The starting design was a 124-residue nanobody (VHH) that sat against several strands of fumarylpyruvate hydrolase and a short loop adjoining them.

Target sequence: MTAYVLPPPAPASVPVEGETAVFPVRRILCVGRNYAAHRREMGGDDRDPPFFFAKPADAIVPPGGAVRYPPRTADLHHEIELVVALKGGGADVPVEQALDLVFGYAVGVDLTRRDLQNAAKEKGHPWDAAKGFDASAPISAISKRDGAPPQGRIALSVNGQLRQEGQVADMIWSVAEVIAEASKLWTLAPGDLIFTGTPEGVGPIVPGDLVEGEVEGVGQLHFTVSA

Starting nanobody: QLQLVESGGGLVQAGGSLRLSCTASGRTYRMGWFRQGPGKEREFVASINVNQGVTYYADSVKGRFTISRDNAKNTLYLQMNSLKSEDTAVYYCAKAGGLFLLTRVNDPDSYVVWGKGTRVTVSS

Computed backbone of the complex, before any changes:
């Protein structure tokens, strides 16, 4: 048994619908620019492929958790995303085998400090401060599902007003392709979460805002941004 | 069922309370209350996401009215306290279709099934 010089932190975890056991979060990978309309909204060229970045596992906010307005920003943005949770892994996974790794799906929000992201883009700096901050990954419970996700509506509202709307079927990389592409860069493992990109309509939220998100056939989440 | 059935309306003195009920059949994810006063257009009162318990209120009723739902009975409630004469209206229960988020929770066009209404009269 390994002795630790400090108490080891509890693993980040996400509830699973219909289960008392929780999903242990090992790693969070994220896909940028995986919807054509969002790519254009962000000023990107249609020829630019999707790309990856990461959030720390402890950025997860499970249902009921607090989402405090983070420091050092005046421009916190929502990004509604389908999240895939993995029960398997591997490197260089062929696309035709990728969906075998799926445990299930969840609804997530890729909270972004947009002003910090824009500054990092301008200087060619990493996006860790913009994307990987405390409480930056609110998430629903995981809905267990083998294989491909439901292909329906993905949407987010703020204070009862629709802000983002899209179709999961419109992703540039499908879930299988996301898994396959990620496996070329990392060895995937059980407990990995992948946020698969956001549709158009990203925008600011402020303290007091009530955010609701939904992916058809997967689930729903909500949170209030506290001061 | 093609319509929702409201009940609980009546005559009440200003400052009083009433509780409206609306019985619905079938699965839904958002329900709301709207009202229409004499010579006015139908206006939003309150809505609830029945799965998550998320509520919205018109500013004119915030703090005085409470929307709630008994999911076991498929019954929507509107508890109306501290009633004012300007609350006099026909109150309508409404139900969103499907599993989707609404375009706007306060927009009548976002609701697909409506009740016939129940009259609330607040006397001075």
């Amino acid at each position: 048994m390994t002795a630790y010089v400090l108490p080891p932190p509890a693993p980040a975890s996400v509830p699973v619908e219909g289960e008392t056991a929780v999903f242990p979060v090992r790693r969070i990978l994220c896909v940028g620019r995986n919807y054509a309309a969002h790519r254009r909204e962000m000023g990107g060229d249609d020829r630019d492929p999707p790309f990856f970045f990461a959030k720390p596992a402890d950025a997860i906010v499970p249902p009921g958790g607090a989402v405090r307005y983070p420091p050092r920003t005046a421009d916190l943005h929502h990004e509604i995303e389908l999240v895939v949770a993995l029960k398997g892994g591997g490197a260089d996974v062929p696309v035709e085998q990728a969906l075998d790794l799926v445990f299930g799906y969840a609804v997530g929000v890729d909270l972004t400090r947009r002003d910090l992201q824009n500054a990092a883009k301008e200087k060619g700096h990493p996006w860790d401060a913009a994307k990987g901050f405390d409480a930056s990954a609110p998430i629903s419970a995981i809905s267990k599902r083998d294989g491909a996700p439901p292909q329906g509506r993905i949407a987010l509202s703020v204070n009862g007003q629709l802000r983002q709307e899209g179709q999961v079927a419109d992703m540039i990389w499908s879930v299988a392709e996301v898994i396959a592409e990620a496996s070329k860069l990392w060895t995937l493992a059980p407990g990995d979460l992948i946020f698969t990109g956001t549709p158009e309509g990203v925008g600011p939220i402020v303290p007091g805002d009530l955010v609701e998100g939904e992916v058809e056939g997967v689930g729903q989440l909500h949170f209030t941004v506290s001061a | 069922q093609l319509q929702l059935v409201e009940s609980g309306g009546g005559l009440v003195q200003a400052g009083g309370s009433l509780r409206l009920s609306c019985t619905a059949s079938g699965r839904t994810y958002r329900m709301g209350w709207f009202r229409q006063g004499p010579g006015k257009e139908r206006e939003f009162v309150a809505s609830i996401n029945v799965n998550q318990g998320v509520t919205y209120y018109a500013d004119s009723v915030k703090g005085r009215f409470t929307i709630s739902r008994d999911n076991a009975k498929n019954t929507l409630y509107l508890q109306m306290n501290s009633l004012k004469s300007e609350d006099t209206a026909v109150y309508y229960c409404a139900k969103a279709g499907g599993l989707f988020l609404l375009t706007r929770v306060n927009d009548p066009d976002s609701y697909v099934v409506w009740g016939k209404g129940t009259r609330v009269t607040v006397s001075s």

Numbering runs sequentially along each chain, with no antibody scheme, and every residue above 150 belongs to the target. All structures and outcomes here were predicted by computer, and none came from an experiment.

The binder's Arg30, Asn49, Val54 and Tyr56 gathered around target Glu212, with Gln52 nearby on Gln220 and His222. In the binder's CDR3 loop, Phe100 and Leu101 lay around target Arg153 and Glu214, while Thr103, Arg104 and Val105 ran alongside Leu162, Gln161 and Gly160. Each round made one or two replacements in the best design so far, called the parent.

Round 1 tried Y56L. The binder's tyrosine had rested against target Asn159, Gly160, Leu210 and Glu212, hydrogen bonding to Glu212 and the Gly160 backbone. The variant ranked worse than the parent, and no reliable bound structure emerged. Leucine is hydrophobic but has neither a flat ring nor a hydroxyl, so it probably could not serve this partly polar patch.

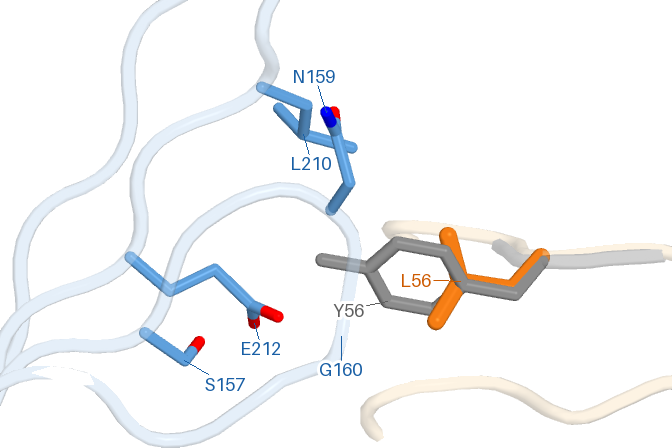
Y56L laid onto the parent's pose, with the old side chain in gray, the new one in orange and target Asn159, Gly160, Leu210 and Glu212 in blue. Here and below, any dashes link polar atoms that lie close in one sampled model; some don't hold up in repeat predictions, and the text doesn't count them.

In round 2, R30K exchanged the arginine that formed a salt bridge with target Glu212. The predicted effect was negative, and the binder's placement became uncertain. Since lysine keeps the charge, the reach or flat hydrogen-bonding head of arginine may have mattered too.

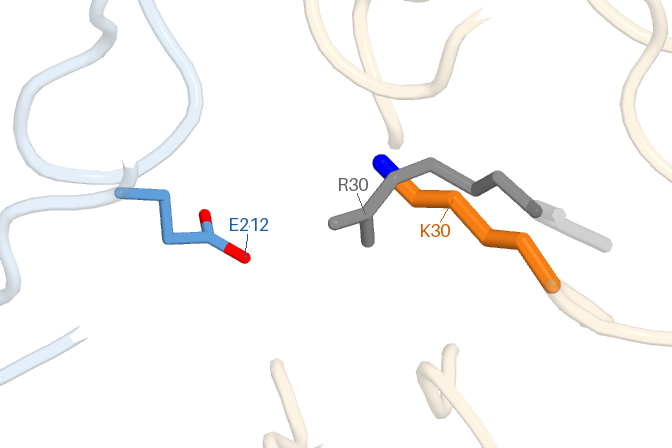
R30K beside target Glu212.

Round 3 combined L101G and T103V. Leu101 had made backbone hydrogen bonds to target Arg153 and Glu214 and touched Ala155, Leu156, Gly213 and Glu214, while Thr103 had paired backbone to backbone with Leu162. This design ranked far better and became the parent. Gly101 kept the bond to Glu214, and the binder's Leu102 took over the bond to Arg153 and the packing on Ala155 and Leu156. Val103 only grazed Gly160 and Leu162, and Arg104 stopped packing against Gln161. Glycine may have let the loop settle with a different leucine against the strands, although the two replacements were not tested separately.

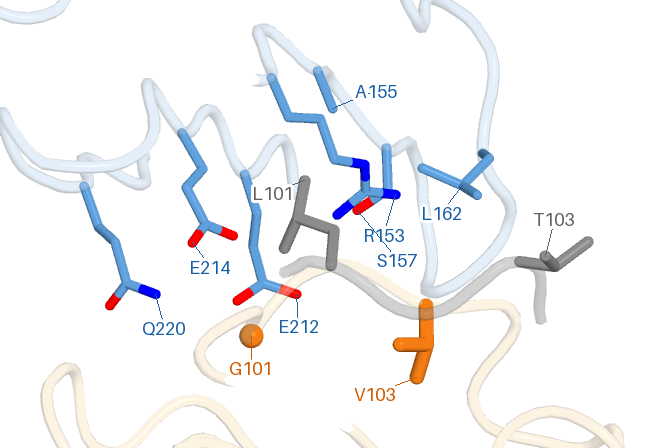
L101G and T103V among target Arg153, Ala155, Leu162 and Glu214.

R104L and V105Q came together in round 4. Arg104 now only brushed target Gly160, Gln161 and Leu162, whereas Val105 lay on Gly160 and shared a backbone hydrogen bond with it. The pair was expected to hurt badly, and it gave no trustworthy pose. Losing the compact valine at the target's loop is a plausible cause, but the leucine could have contributed.

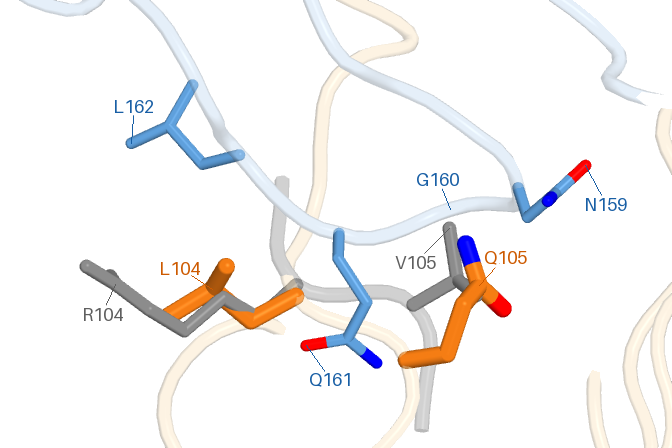
R104L and V105Q near target Asn159, Gly160, Gln161 and Leu162.

Round 5 made G101K at the glycine whose backbone bonded to target Glu214. It was predicted to diminish binding sharply. The complex could not be modelled with confidence, so no new contacts could be assigned. A lysine near a glutamate looks attractive, but a long side chain here may have upset the arrangement of the loop.

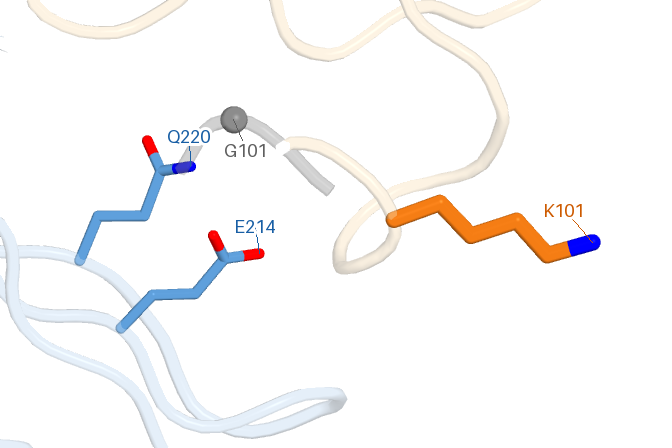
G101K laid onto the parent's pose, with target Glu214 and Gln220.

Round 6 changed two binder asparagines through N49K and N106S. In the parent, Asn49 hydrogen bonded to target Glu212 and Gln220, and Asn106 to Gln161. The variant ranked far worse and had no dependable pose. Lysine may have been too long for the niche of Asn49, or serine too short to reach Gln161, and this round could not distinguish the two.

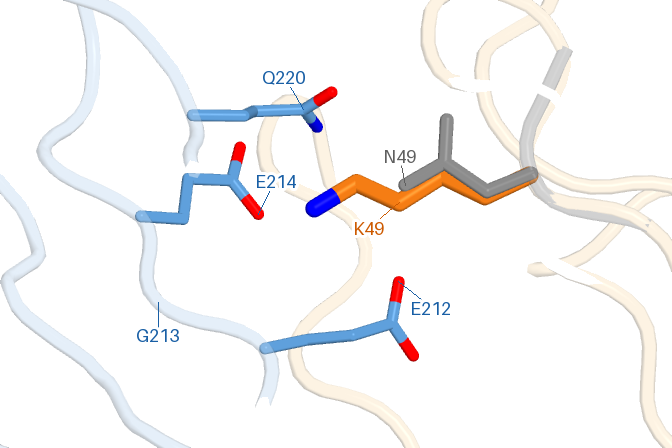
N49K laid onto the parent's pose, with target Glu212, Gly213, Glu214 and Gln220.

With Y56G, round 7 removed the side chain that spanned target Asn159, Gly160, Leu210 and Glu212. The predicted effect was strongly negative, leaving the binding mode unresolved. Together with the leucine result, this suggested that the site depended on tyrosine's combination of packing and hydrogen bonding.

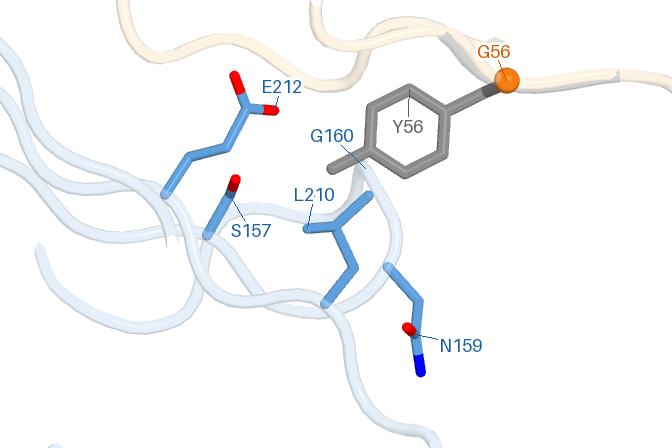
Y56G laid onto the parent's pose, with target Asn159, Gly160, Leu210 and Glu212.

Round 8 tested V105K alone, at the valine that sat against target Gly160 and bonded to its backbone. The design underperformed in silico by a wide margin, and no convincing complex was found. A target glycine offers mostly backbone to lie against, which probably suited a short nonpolar group better than a long charged one.

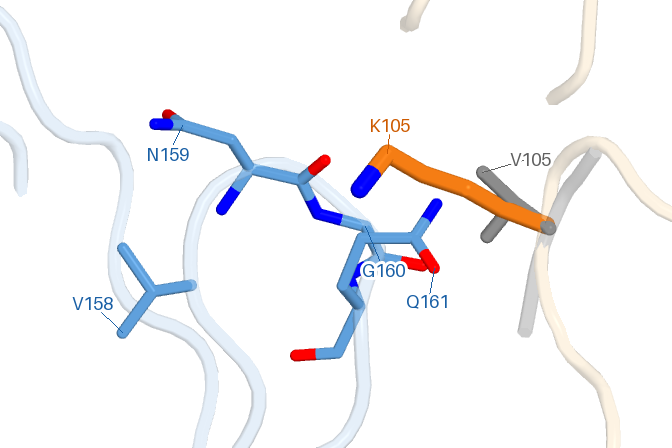
V105K laid onto the parent's pose, with target Val158, Asn159, Gly160 and Gln161.

Round 9 made V105N at the same contact with target Gly160. It ranked worse. Asn105 still hydrogen bonded to the Gly160 backbone, but the packing was gone, as was the bond from binder Asn106 to Gln161. A hydrogen bond alone apparently did not substitute for valine's close fit.

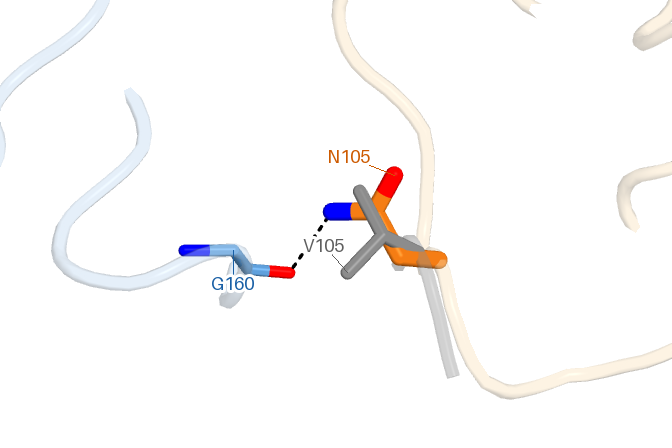
V105N next to target Gly160.

Round 10 paired G101N with V105T, changing residues whose backbones bonded to target Glu214 and Gly160, respectively. The combination was expected to hurt. Asn101 kept its backbone bond and added contact with Gln220, and Thr105 both touched and bonded to Gly160, but Asn106 again lost Gln161. That loss or reduced loop freedom may have been responsible, though the largely preserved contacts did not clearly explain the result.

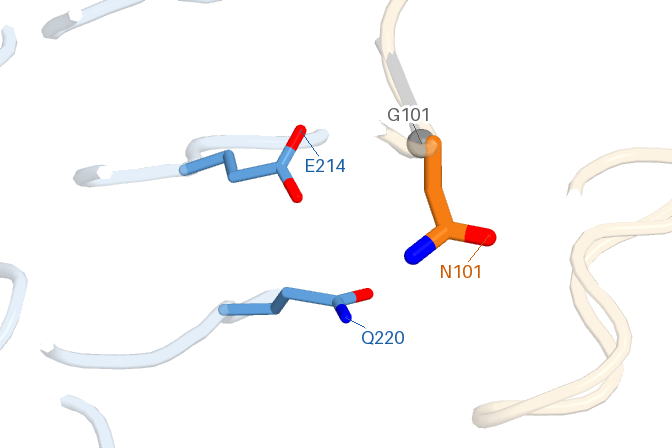
G101N with target Glu214 and Gln220.

In round 11 the replacements were Q52R and V103L. Gln52 had lain against target Gln220 and His222, hydrogen bonding to the histidine, while Val103 made only glancing contact with Gly160 and Leu162. The variant ranked far worse and could not be placed reliably. Both side chains grew, so crowding at either site was possible.

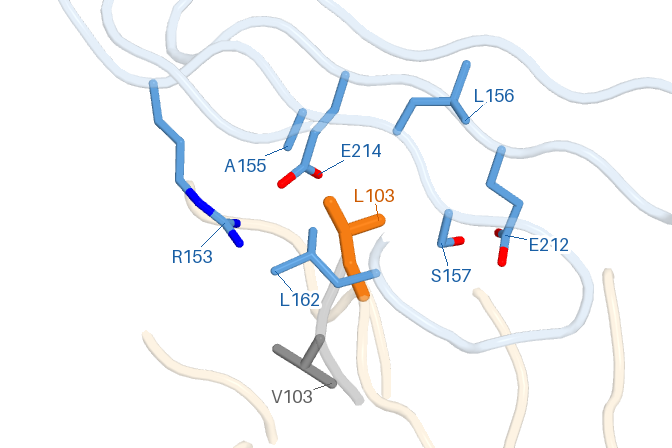
V103L among target Ala155, Leu156, Ser157 and Leu162.

Round 12 introduced F100H where the phenylalanine had leaned on target Arg153 and Glu216. This was predicted to boost binding, and it was carried forward in the new parent. His100 kept only the Arg153 contact, so no added interaction explained the gain. A smaller, more polar ring may simply have been more comfortable in these charged surroundings.

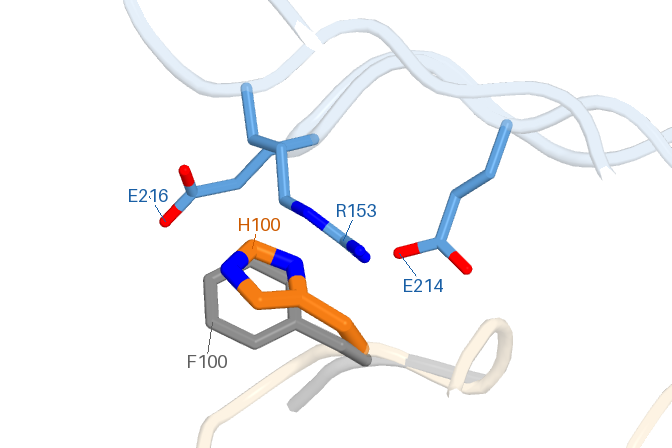
F100H with target Arg153, Glu214 and Glu216.

H100M, in round 13, replaced that histidine on target Arg153. The variant underperformed its parent in silico, although Met100 still touched Arg153. The contacts did not separate the two, but a flexible nonpolar chain may have matched the arginine less well than a polar ring did.

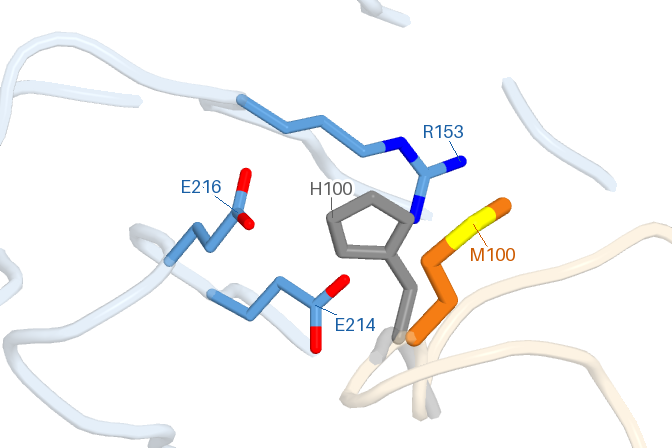
H100M with target Arg153, Glu214 and Glu216.

Round 14 joined R30Y to Q52I. Arg30 had supplied the salt bridge to target Glu212, and Gln52 had touched Gln220, Leu221 and His222, with a hydrogen bond to His222. The predicted effect was negative. Tyr30 offered Glu212 a neutral hydrogen bond, and Ile52 retained only packing on His222. Elsewhere, Asn49 lost its bond to Gln220, Tyr56 its bond to Gly160, and His100 its contact with Arg153. One or both replacements seemed to have loosened the wider network.

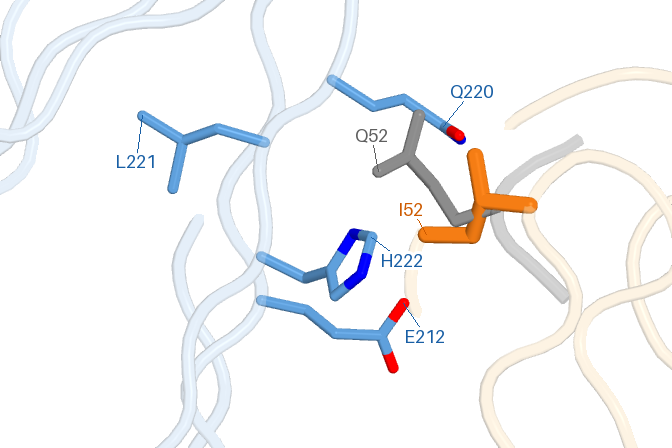
Q52I near target Glu212, Gln220, Leu221 and His222.

Round 15 tried R104T, at the arginine that skimmed target Gly160, Gln161 and Leu162. The design ranked better and became the parent. Thr104 hydrogen bonded to the backbone of Leu162. Threonine is short, branched and well suited to extended backbones, so it probably fitted beside this strand better than a long, loosely engaged arginine.

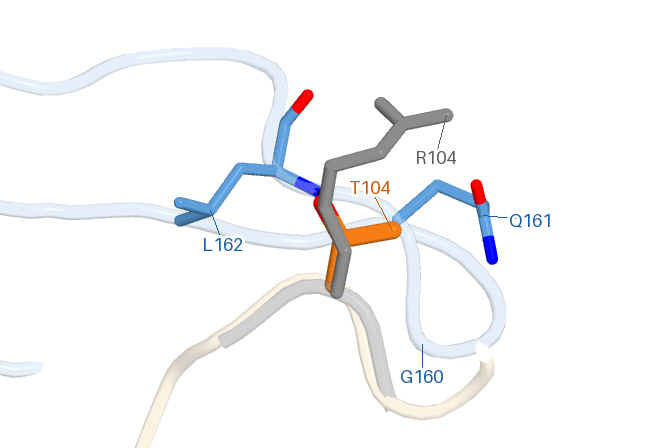
R104T alongside target Gly160, Gln161 and Leu162.

Round 16 combined G101P and N106D, at the glycine bonded to target Glu214 and the asparagine bonded to Gln161. The predicted effect was about neutral, and the parent stayed. Proline, which has no backbone NH, lost the bond but packed against Glu214 and Gln220, while Asp106 kept a bond to Gln161. The new packing may have offset the loss, or the two replacements may have cancelled each other.

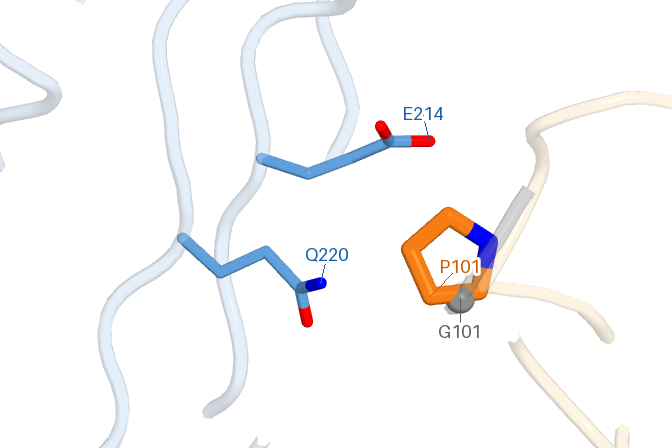
G101P with target Glu214 and Gln220.

In round 17, R30N changed the binder's salt-bridge partner for target Glu212. It was predicted to diminish binding. Asn30 made no consistent target contact, and binder Leu102 lost its packing on Ser157. Asparagine presumably lacked both the length and the charge to engage the glutamate.

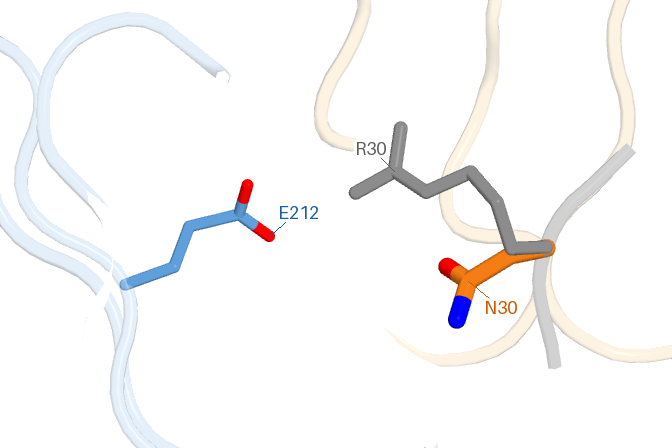
R30N with target Glu212.

The best design overall was the one from round 15, carrying F100H, L101G, T103V and R104T. It ranked far better than the start, and its interface was predicted with confidence.

Final nanobody: QLQLVESGGGLVQAGGSLRLSCTASGRTYRMGWFRQGPGKEREFVASINVNQGVTYYADSVKGRFTISRDNAKNTLYLQMNSLKSEDTAVYYCAKAGGLHGLVTVNDPDSYVVWGKGTRVTVSS

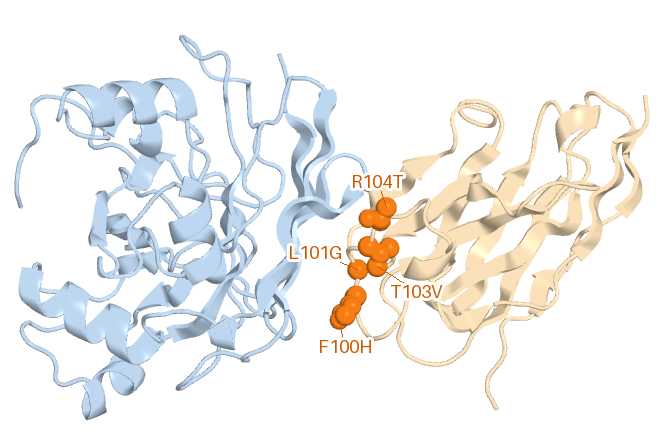
The whole final complex, with the target in pale blue, the binder in pale orange and the side chains that differ from the start as orange spheres.

For this target, the predictions favored a polar network centered on Glu212: the binder's Arg30 for the salt bridge, Asn49 for hydrogen bonding, and Tyr56 to link it to the Gly160 loop. Val54 packed beside them, and Gln52 bonded to His222. The evidence was firmest for Arg30 and Tyr56, since Asn49 and Gln52 were changed only in pairs and Val54 was never varied.

Along CDR3, they favored a small polar ring at 100 against target Arg153, and glycine at 101 with Leu102 lying across the strands. Proline at 101 was tolerated alongside N106D, and Val103 arrived with Gly101, so its own value remained unknown. A short hydrogen-bonding residue at 104 and valine at 105 suited the target backbone at Leu162 and Gly160, with a polar residue at 106 reaching Gln161. The predictions argued against trimming Tyr56, replacing Arg30 even with lysine, making position 105 polar or charged, and putting lysine at 101 merely because a target glutamate lay nearby.